# Swapping residues in an antibody against a head-tail joining protein

The target was the head-tail joining protein from Paracoccaceae: MTAFAAALDALFADAHLARDVVYTAEGGAPSLVRAILRRPDDVTGFGEAHISSQTTRLDLRLAEVANPRPGDRIEIDGDAFLIQGEPVRDRGRLVWTVELCPA

The starting antibody Fv, numbered sequentially along each chain, was: VH: EVQLVESGGGLVQPGGSLRLSCAASGYNIGKRNTNWVRQAPGKGLEWMGWISLRFDQTIYADSVKGRFTFSLDTSKSTAYLQMNSLRAEDTAVYYCARAQRFLLLDYWGQGTLVTVSS VL: DIQMTQSPSSLSASVGDRVTITCKASQNINSYVAWYQQKPGKAPKALIYSASTLQSGVPYRFSGSGSGTDFTLTISSLQPEDFATYYCQQIKIFPGTFGQGTKVEIK

Backbone model:
């Protein structure tokens, strides 16, 4: 367990930053996992508009979801979504970021 | 107010069949997952399975897979448990329960007794 | 399957006692455990979910703690209505396994 892994576990345990979602791999049984909603940040600095995203994005820990795939299902507060596009893995190989579309 | 009422229990011979009903009121049975749990006399709780329209899945515990079938009739707000090839070890009180927060069972019926005996 | 092992299987206690029941999961379930109370002849009643969150209407003398594999239900001052059997359940994955139960009896 690295210091980064321990810090990420604390982040995903935080009641304000993270939430419970239901993840279902295609053909698999559902399970509860912790996820963090991601919003686009303004990457261009003060005074420039950033493009508003209509796509929900989530961070998932590899320890809970080893290999998310397009078409896998996420349920958030009773609303169903599908993972769209290829999930993106961080450089440390600890976190997936997935984009969601309504199911 | 949320309420679940089981019915259809009784005495049945080994190898027989029985259908239990679970009438739900106060919520949309099609939008919540219905679980079946049984408890043999003097024993603990055994999760038997789940039927979910939301996940388009029915999942059975190994102990009942192949012999028991769950179904829903959303127009009657009723879940059904069809039990076939009954054995003495199936003697139990059978509960239906509504899931919350995935597998948390927040509302339970009062149970119906099934006795499998010669 | 995730096994849930409760300890002790039974205990005797007096009104006013502090009671502690433990539950151990065979693998990490984060905080995804629920606790139930069952009185004789009655359906179980949910007390706690997510290890430590009380269900609405549950008295504050009940509390839960733990994460990972080790979980505890505590009754801080046992009342006459608390003599019952208590079950833990993991609520993370299928099958949603229960512990074998802990019977709390009057001494």
């Amino acid at each position: 367990m690295t210091a980064f892994a321990a810090a990420l576990d604390a982040l995903f345990a935080d009641a304000h930053l993270a939430r419970d979602v239901v993840y279902t791999a295609e053909g698999g049984a559902p399970s509860l996992v912790r996820a963090i909603l991601r919003r686009p940040d303004d990457v261009t600095g003060f005074g420039e508009a950033h493009i508003s995203s209509q796509t929900t994005r989530l961070d998932l820990r590899l320890a809970e979801v080893a290999n998310p795939r397009p078409g896998d299902r996420i349920e958030i507060d009773g609303d169903a979504f599908l993972i769209q596009g290829e999930p993106v893995r961080d450089r440390g190989r600890l976190v997936w970021t997935v984009e969601l579309c309504p199911a | 107010e949320v309420q679940l009422v089981e019915s259809g229990g009784g005495l049945v011979q080994p190898g027989g069949s029985l259908r239990l009903s679970c009438a739900a009121s106060g919520y949309n049975i099609g939008k919540r997952n219905t679980n079946w749990v049984r408890q043999a006399p003097g024993k603990g709780l055994e999760w038997m399975g789940w039927i979910s329209l939301r996940f388009d899945q029915t999942i059975y515990a190994d102990s009942v897979k192949g012999r028991f079938t769950f179904s829903l009739d959303t127009s009657k707000s009723t879940a059904y448990l069809q039990m076939n090839s009954l054995r003495a070890e199936d003697t139990a009180v059978y509960y239906c329960a509504r899931a919350q927060r995935f597998l948390l069972l927040d509302y339970w019926g009062q149970g119906t007794l099934v006795t499998v005996s010669s | 399957d995730i096994q849930m092992t409760q300890s002790p299987s039974s205990l005797s206690a007096s009104v006013g006692d502090r009671v502690t029941i433990t539950c151990k999961a065979s693998q990490n379930i984060n905080s995804y455990v629920a606790w139930y109370q069952q009185k004789p002849g009655k359906a179980p009643k949910a007390l706690i979910y997510s290890a430590s969150t009380l269900q609405s209407g549950v008295p504050y003398r009940f509390s839960g703690s733990g994460s990972g594999t080790d979980f505890t239900l505590t009754i801080s001052s046992l009342q006459p209505e608390d003599f019952a059997t208590y079950y833990c359940q993991q609520i993370k994955i299928f099958p949603g396994t229960f512990g074998q139960g802990t019977k709390v009896e009057i001494k």

All structures and outcomes here were computed, and none was tested in the laboratory.

## Step 1: heavy-chain F102Y, light-chain I91L/I93Q

Heavy-chain F102 lay against target V22, P30, S31 and L32, while light-chain I91 and I93 grazed target L32 and S31, respectively. The variant ranked worse, leaving the starting design as the current lead. Glutamine settled against target S31, but tyrosine touched only D20 and L32. Its hydroxyl may have suited the largely nonpolar patch poorly.

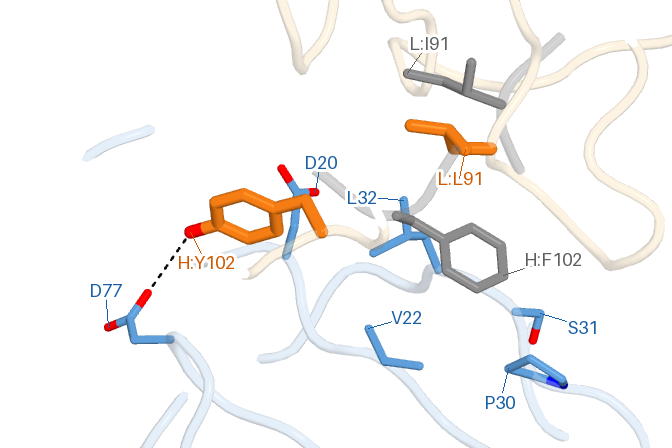
Heavy-chain F102Y and light-chain I91L (old side chains gray, new orange) near target D20, V22, P30 and L32 (blue). The close-ups each come from a single predicted structure, whose polar contacts are dashed; the discussion ignores those that don't recur across predictions.

## Step 2: heavy-chain R54K/R101I

Heavy-chain R54 formed a salt bridge with target E75 and hydrogen bonds with R73 and G78; heavy-chain R101 brushed target L32. The ranking hardly moved, and neither swap was kept. Lysine retained only the salt bridge, while isoleucine covered target D20, V22 and L32, so gains may have offset losses.

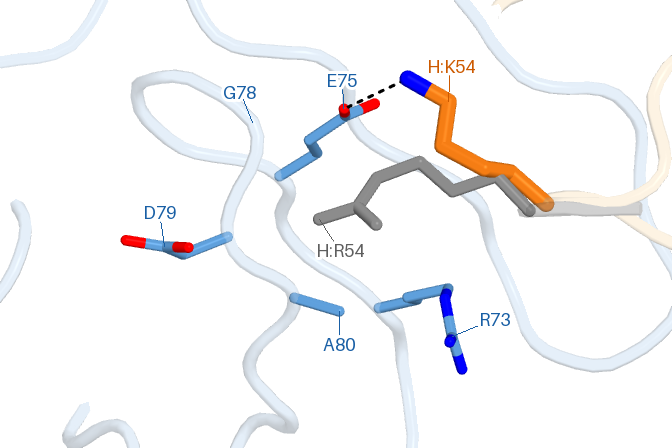
Heavy-chain R54K near target R73, E75 and G78.

## Step 3: heavy-chain R101K/F102M, light-chain Y32K

Light-chain Y32 hydrogen-bonded to target D20 and rested on L32, V33 and R34; the old heavy-chain residues also reached target L32. This was a far poorer predicted binder. Light-chain K32 paired with target D20 but approached the like-charged R34, and methionine touched only V22. Repulsion and thinner packing plausibly both contributed.

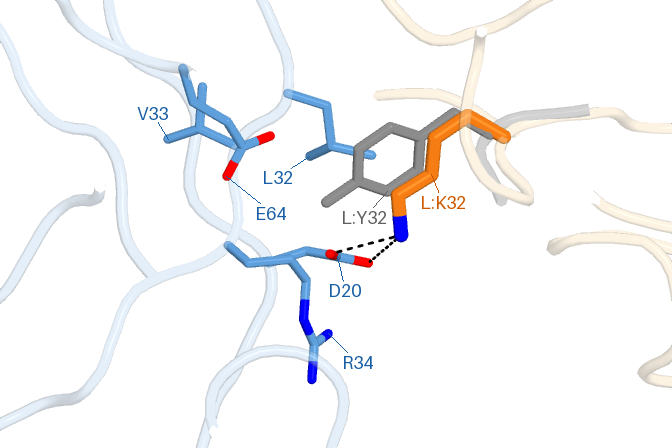
Light-chain Y32K near target D20, L32 and R34.

## Step 4: heavy-chain R54I, light-chain K92R/F94Y

Light-chain K92 hydrogen-bonded to the target's L32 backbone and formed a salt bridge with E64. Light-chain F94 touched target P30, and heavy-chain R54 paired with target E75. The swaps ranked far worse. Tyrosine added target A29, but the salt bridges to E75 and E64 vanished, which probably mattered more.

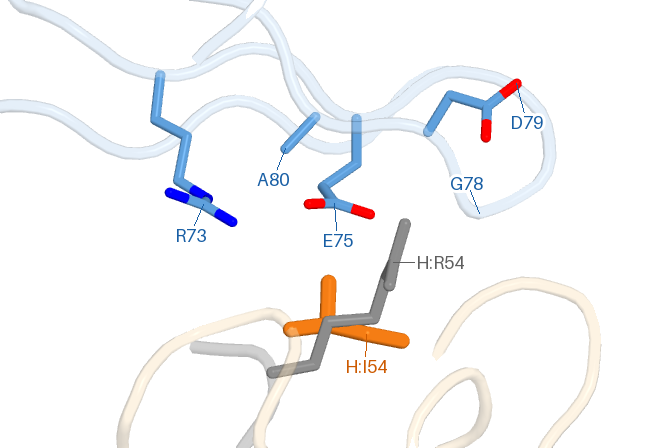
Heavy-chain R54I near target R73 and E75.

## Step 5: heavy-chain F102S, light-chain K92Y/I93E

Heavy-chain F102 covered the patch around target V22, light-chain K92 held target L32 and E64, and light-chain I93 skimmed target S31. The result ranked far worse. It could not be placed reliably on the target, perhaps because a large nonpolar group and a useful charge went together.

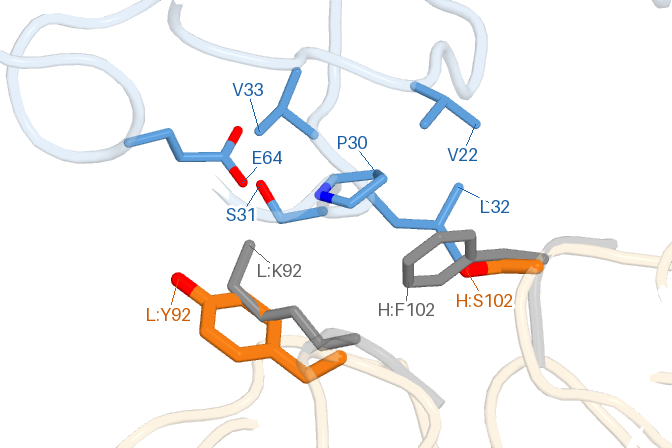
Light-chain K92Y and heavy-chain F102S, overlaid on the earlier pose, near target V22, L32 and E64.

## Step 6: light-chain Y32W/K92R/F94Y

The old tyrosine spanned target D20 and L32 through R34, the lysine held L32 and E64, and the phenylalanine met P30. A poorer predicted binder resulted. Tryptophan preserved the old ring's contacts, but arginine again missed target E64 and light-chain Y94 found no stable partner, making those losses the likelier cause.

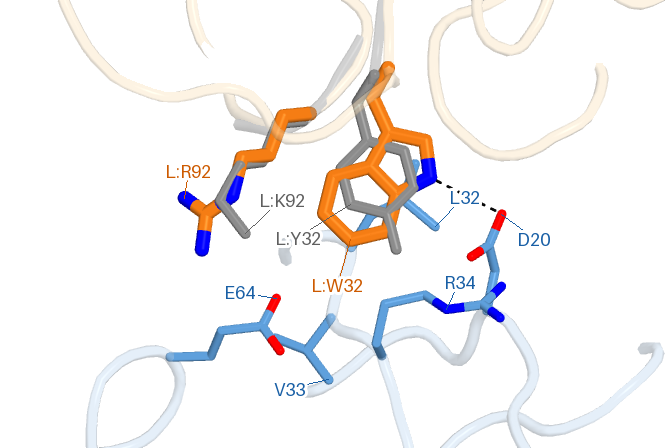
Light-chain Y32W/K92R near target D20, R34 and E64.

## Step 7: light-chain Y32R/I91F/I93T

Light-chain Y32 lay across target D20 and R34, whereas the isoleucines only brushed L32 and S31. This combination ranked far worse, with no dependable binding geometry. As in step 3, a positive charge near target R34 may have been unfavorable, though that swap was not isolated.

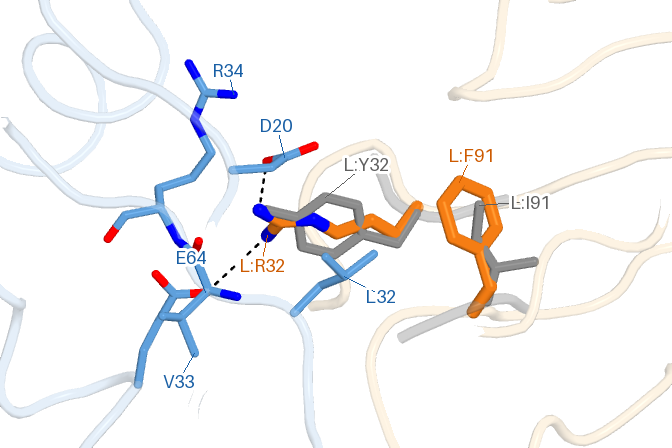
Light-chain Y32R/I91F with target D20, L32 and R34.

## Step 8: heavy-chain F102L, light-chain I91V

The phenylalanine covered target V22 and P30 through L32, and the isoleucine grazed L32. The pair ranked worse. Valine still grazed target L32, but leucine touched only D20, suggesting that lost nonpolar packing was the cost.

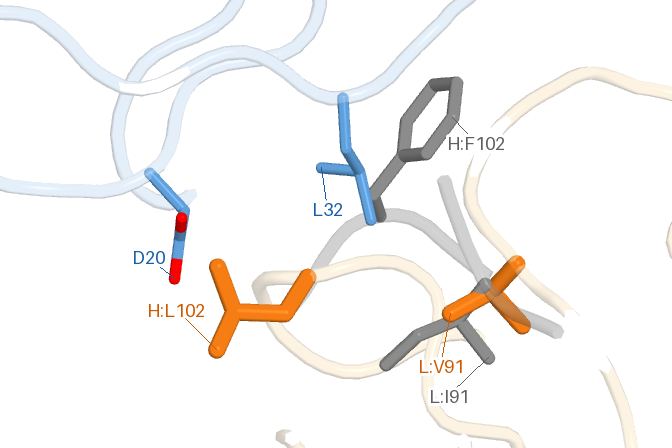
Heavy-chain F102L and light-chain I91V near target D20 and L32, with the old binder overlaid on the new pose.

## Step 9: heavy-chain R54K/F102L

The arginine engaged target R73, E75 and G78, and the phenylalanine the patch around V22. Replacing both gave a poorer predicted binder. Lysine touched only target A80, and leucine D20 and L32. The missing salt bridge and shifted packing could each have contributed.

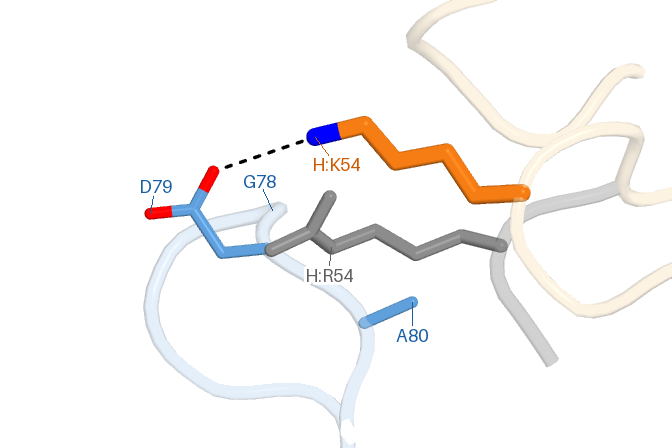
Heavy-chain R54K near target G78, D79 and A80, with the old binder overlaid on the new pose.

## Step 10: heavy-chain I59R, light-chain I91G/K92N

Heavy-chain I59 skimmed target A29 and P30; light-chain I91 grazed target L32, and the lysine held L32 and E64. The variant ranked far worse, and its placement was uncertain. Removing the charge facing target E64 was one possible cause, and a loop loosened by glycine another.

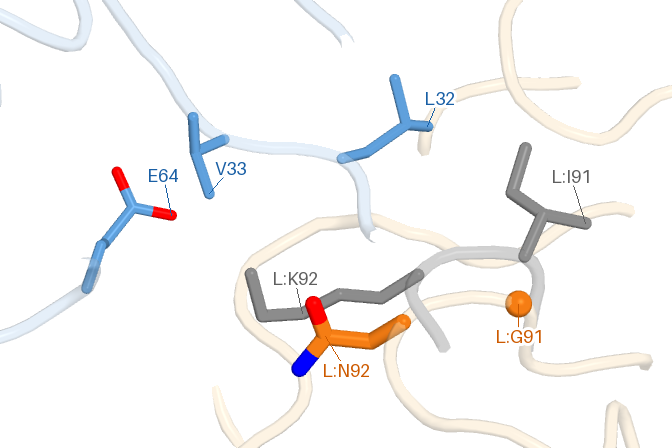
Light-chain I91G/K92N, overlaid on the earlier pose, near target L32, V33 and E64.

## Step 11: heavy-chain R54K, light-chain I91P/F94G

The arginine paired with target E75, the isoleucine brushed L32, and the phenylalanine rested on P30. These swaps ranked worse. Proline met target L32 and glycine made a backbone hydrogen bond with P30. That apparently did not compensate for lysine missing target E75 and heavy-chain F55 leaving target V22 and P30.

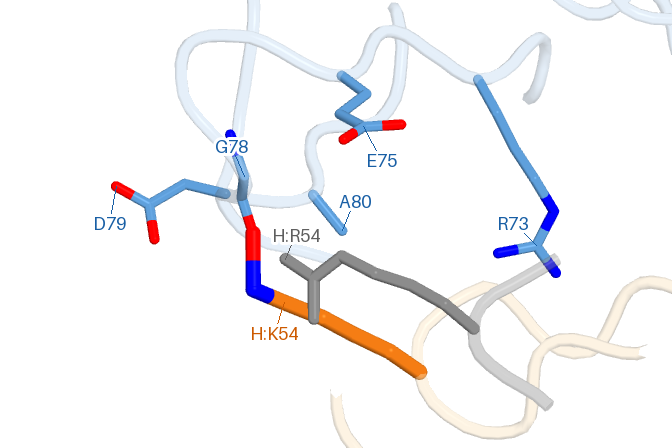
Heavy-chain R54K near target E75 and G78.

## Step 12: heavy-chain F55M, light-chain I91M/K92E

Heavy-chain F55 sat against target V22, P30, R73 and E75; the old light-chain residues met target L32, with the lysine also reaching E64. The outcome was a far poorer predicted binder with no trustworthy pose. Glutamate may have repelled target E64, and losing the ring may have added to the cost.

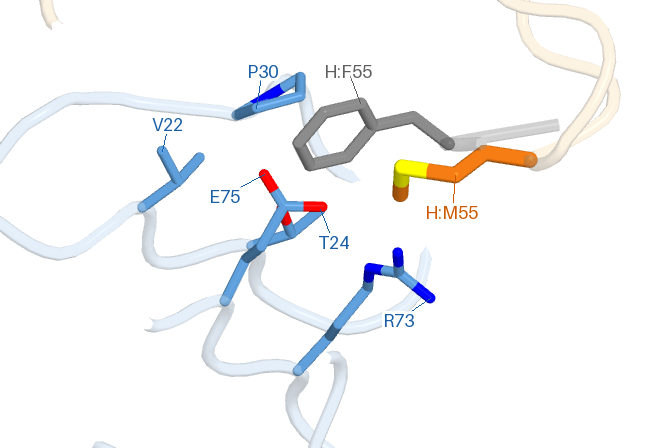
Heavy-chain F55M, overlaid on the earlier pose, near target V22, P30, R73 and E75.

## Step 13: heavy-chain R32Y, light-chain I93V

Heavy-chain R32 had no lasting target contact, and light-chain I93 only skimmed target S31. The pair ranked better and became the current lead. Tyrosine likewise had no stable partner and valine still skimmed target S31, so the contacts did not explain the gain.

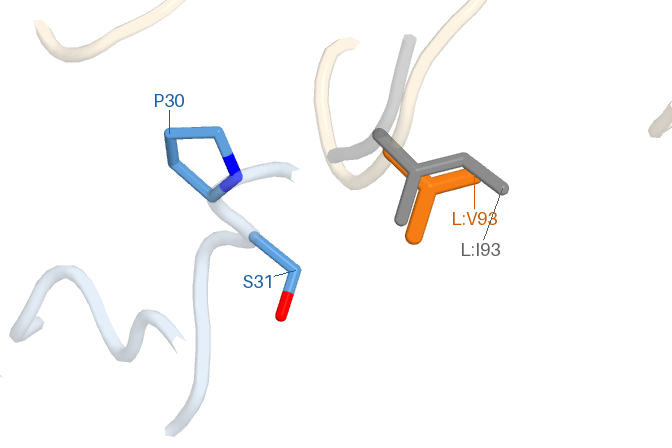
Light-chain I93V near target P30 and S31.

## Step 14: heavy-chain R101S, light-chain I91V/V93I

Heavy-chain R101 and light-chain I91 brushed target L32, and light-chain V93 brushed target S31. Against the current lead, this ranked worse and was dropped. Serine made no stable contact, while the restored isoleucine pressed against target S31. These small shifts offered no clear explanation.

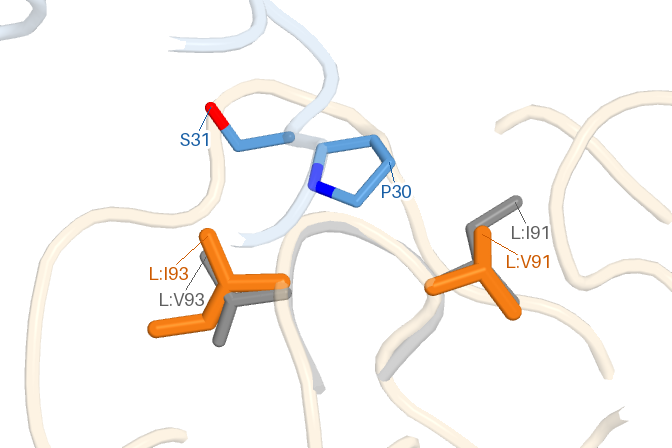
Light-chain I91V/V93I with target P30 and S31.

## Step 15: heavy-chain F102L, light-chain Q55E

Heavy-chain F102 still covered target V22 and P30 through L32; light-chain Q55 had no consistent target partner. The ranking was about level, so the current lead stayed. Leucine held target P30, S31 and L32, suggesting that it was tolerated when it remained on that patch.

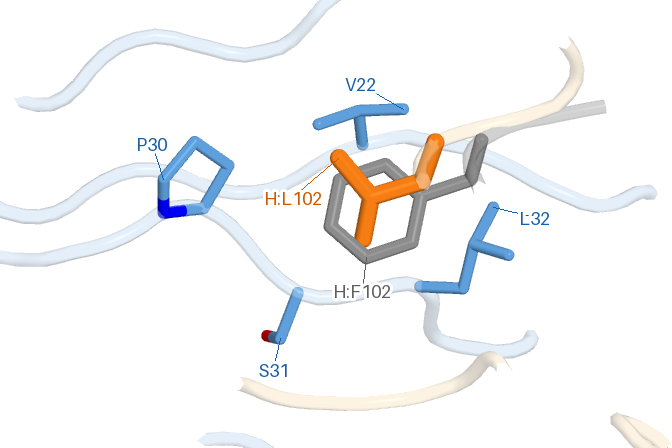
Heavy-chain F102L near target V22, P30, S31 and L32.

## Step 16: heavy-chain N33D/F102L, light-chain I91V

Heavy-chain N33 had no stable target contact, the phenylalanine covered the patch around target V22, and the isoleucine grazed L32. This was a better predicted binder, and all three swaps joined the current lead. Leucine lay against target V22, P30 and S31, while the unchanged heavy-chain R101 gained a salt bridge with target D20 and packing against L32.

Two of these swaps had ranked worse in step 8, so context apparently mattered. Heavy-chain D33, itself without a steady target partner, may have helped position the arginine, but the step 13 swaps were also present.

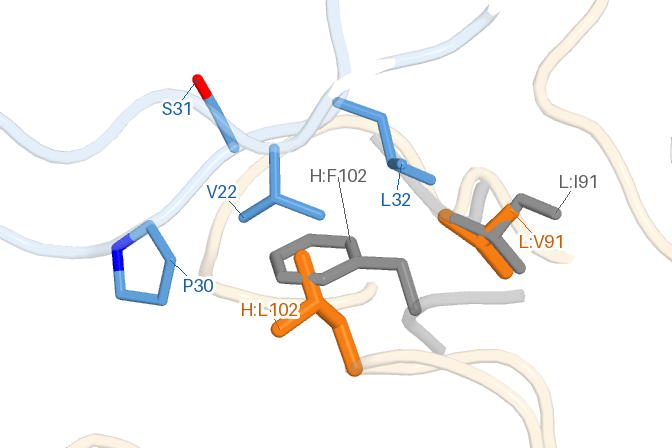
Heavy-chain F102L and light-chain I91V near target V22, P30, S31 and L32.

## Step 17: heavy-chain R54K/T58I

Heavy-chain R54 now made only its salt bridge with target E75, and the threonine had no lasting contact. The variant ranked about the same and was not kept. Lysine preserved the bridge, which probably sufficed, and isoleucine added no stable contact.

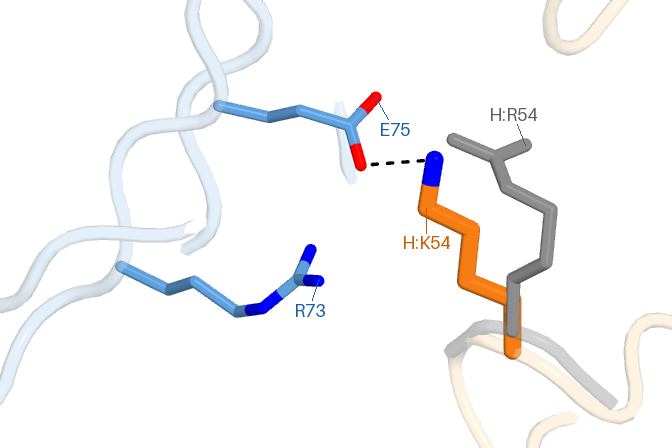
Heavy-chain R54K near target R73 and E75.

## Step 18: light-chain N30Y/V91I/F94A

Light-chain N30 hydrogen-bonded to target R61 and E64 and touched R34; the valine grazed L32 and the phenylalanine rested on P30. The swaps ranked worse. Tyrosine touched target R61 and E64 without hydrogen bonds, alanine scarcely reached P30, and heavy-chain R101 lost target D20 and L32. Any of these losses could have mattered.

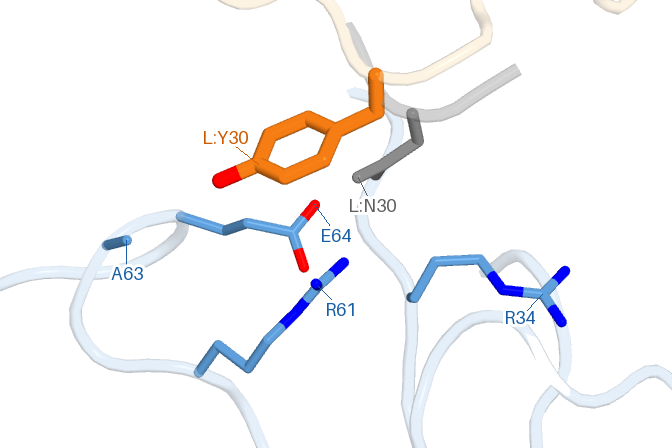
Light-chain N30Y near target R34, R61 and E64.

## What the predictions favor

The best design came from step 16 and ranked far better than the start, with a confidently predicted interface. It carried heavy-chain R32Y/N33D/F102L and light-chain I91V/I93V: VH: EVQLVESGGGLVQPGGSLRLSCAASGYNIGKYDTNWVRQAPGKGLEWMGWISLRFDQTIYADSVKGRFTFSLDTSKSTAYLQMNSLRAEDTAVYYCARAQRLLLLDYWGQGTLVTVSS VL: DIQMTQSPSSLSASVGDRVTITCKASQNINSYVAWYQQKPGKAPKALIYSASTLQSGVPYRFSGSGSGTDFTLTISSLQPEDFATYYCQQVKVFPGTFGQGTKVEIK

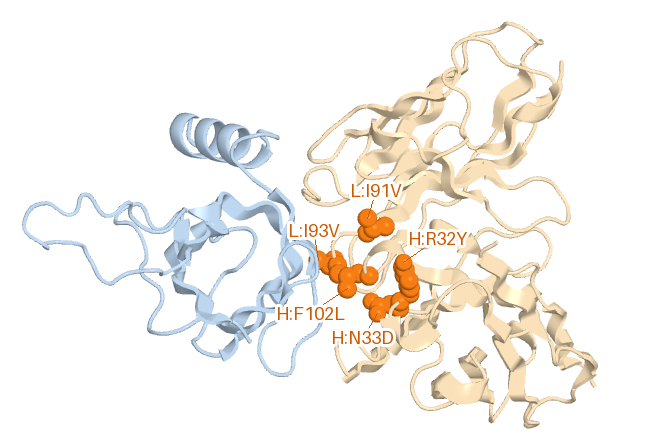
The final complex, with the target pale blue, the binder pale orange and changed side chains as orange spheres.

On the light chain, the predictions favored an aromatic hydrogen-bond donor at 32 for target D20 and L32 through R34, and lysine at 92 for target E64 and the L32 backbone. They also favored a small polar residue at light-chain 30 for target R61 and E64, and phenylalanine at light-chain 94 for target P30.

On the heavy chain, they favored nonpolar side chains at 55 and 102 over target V22 and P30, and positive charges at 54 and 101 facing target E75 and D20. Heavy-chain W50, Q57 and I59 supported these along target G28 through P30.

The changes to avoid, though always tested alongside others, were replacing light-chain K92 (even with arginine) or F94, putting a positive charge at light-chain 32, and putting a hydroxyl at heavy-chain 102. Predicted gains came from combinations that largely preserved the central contacts while altering residues around them.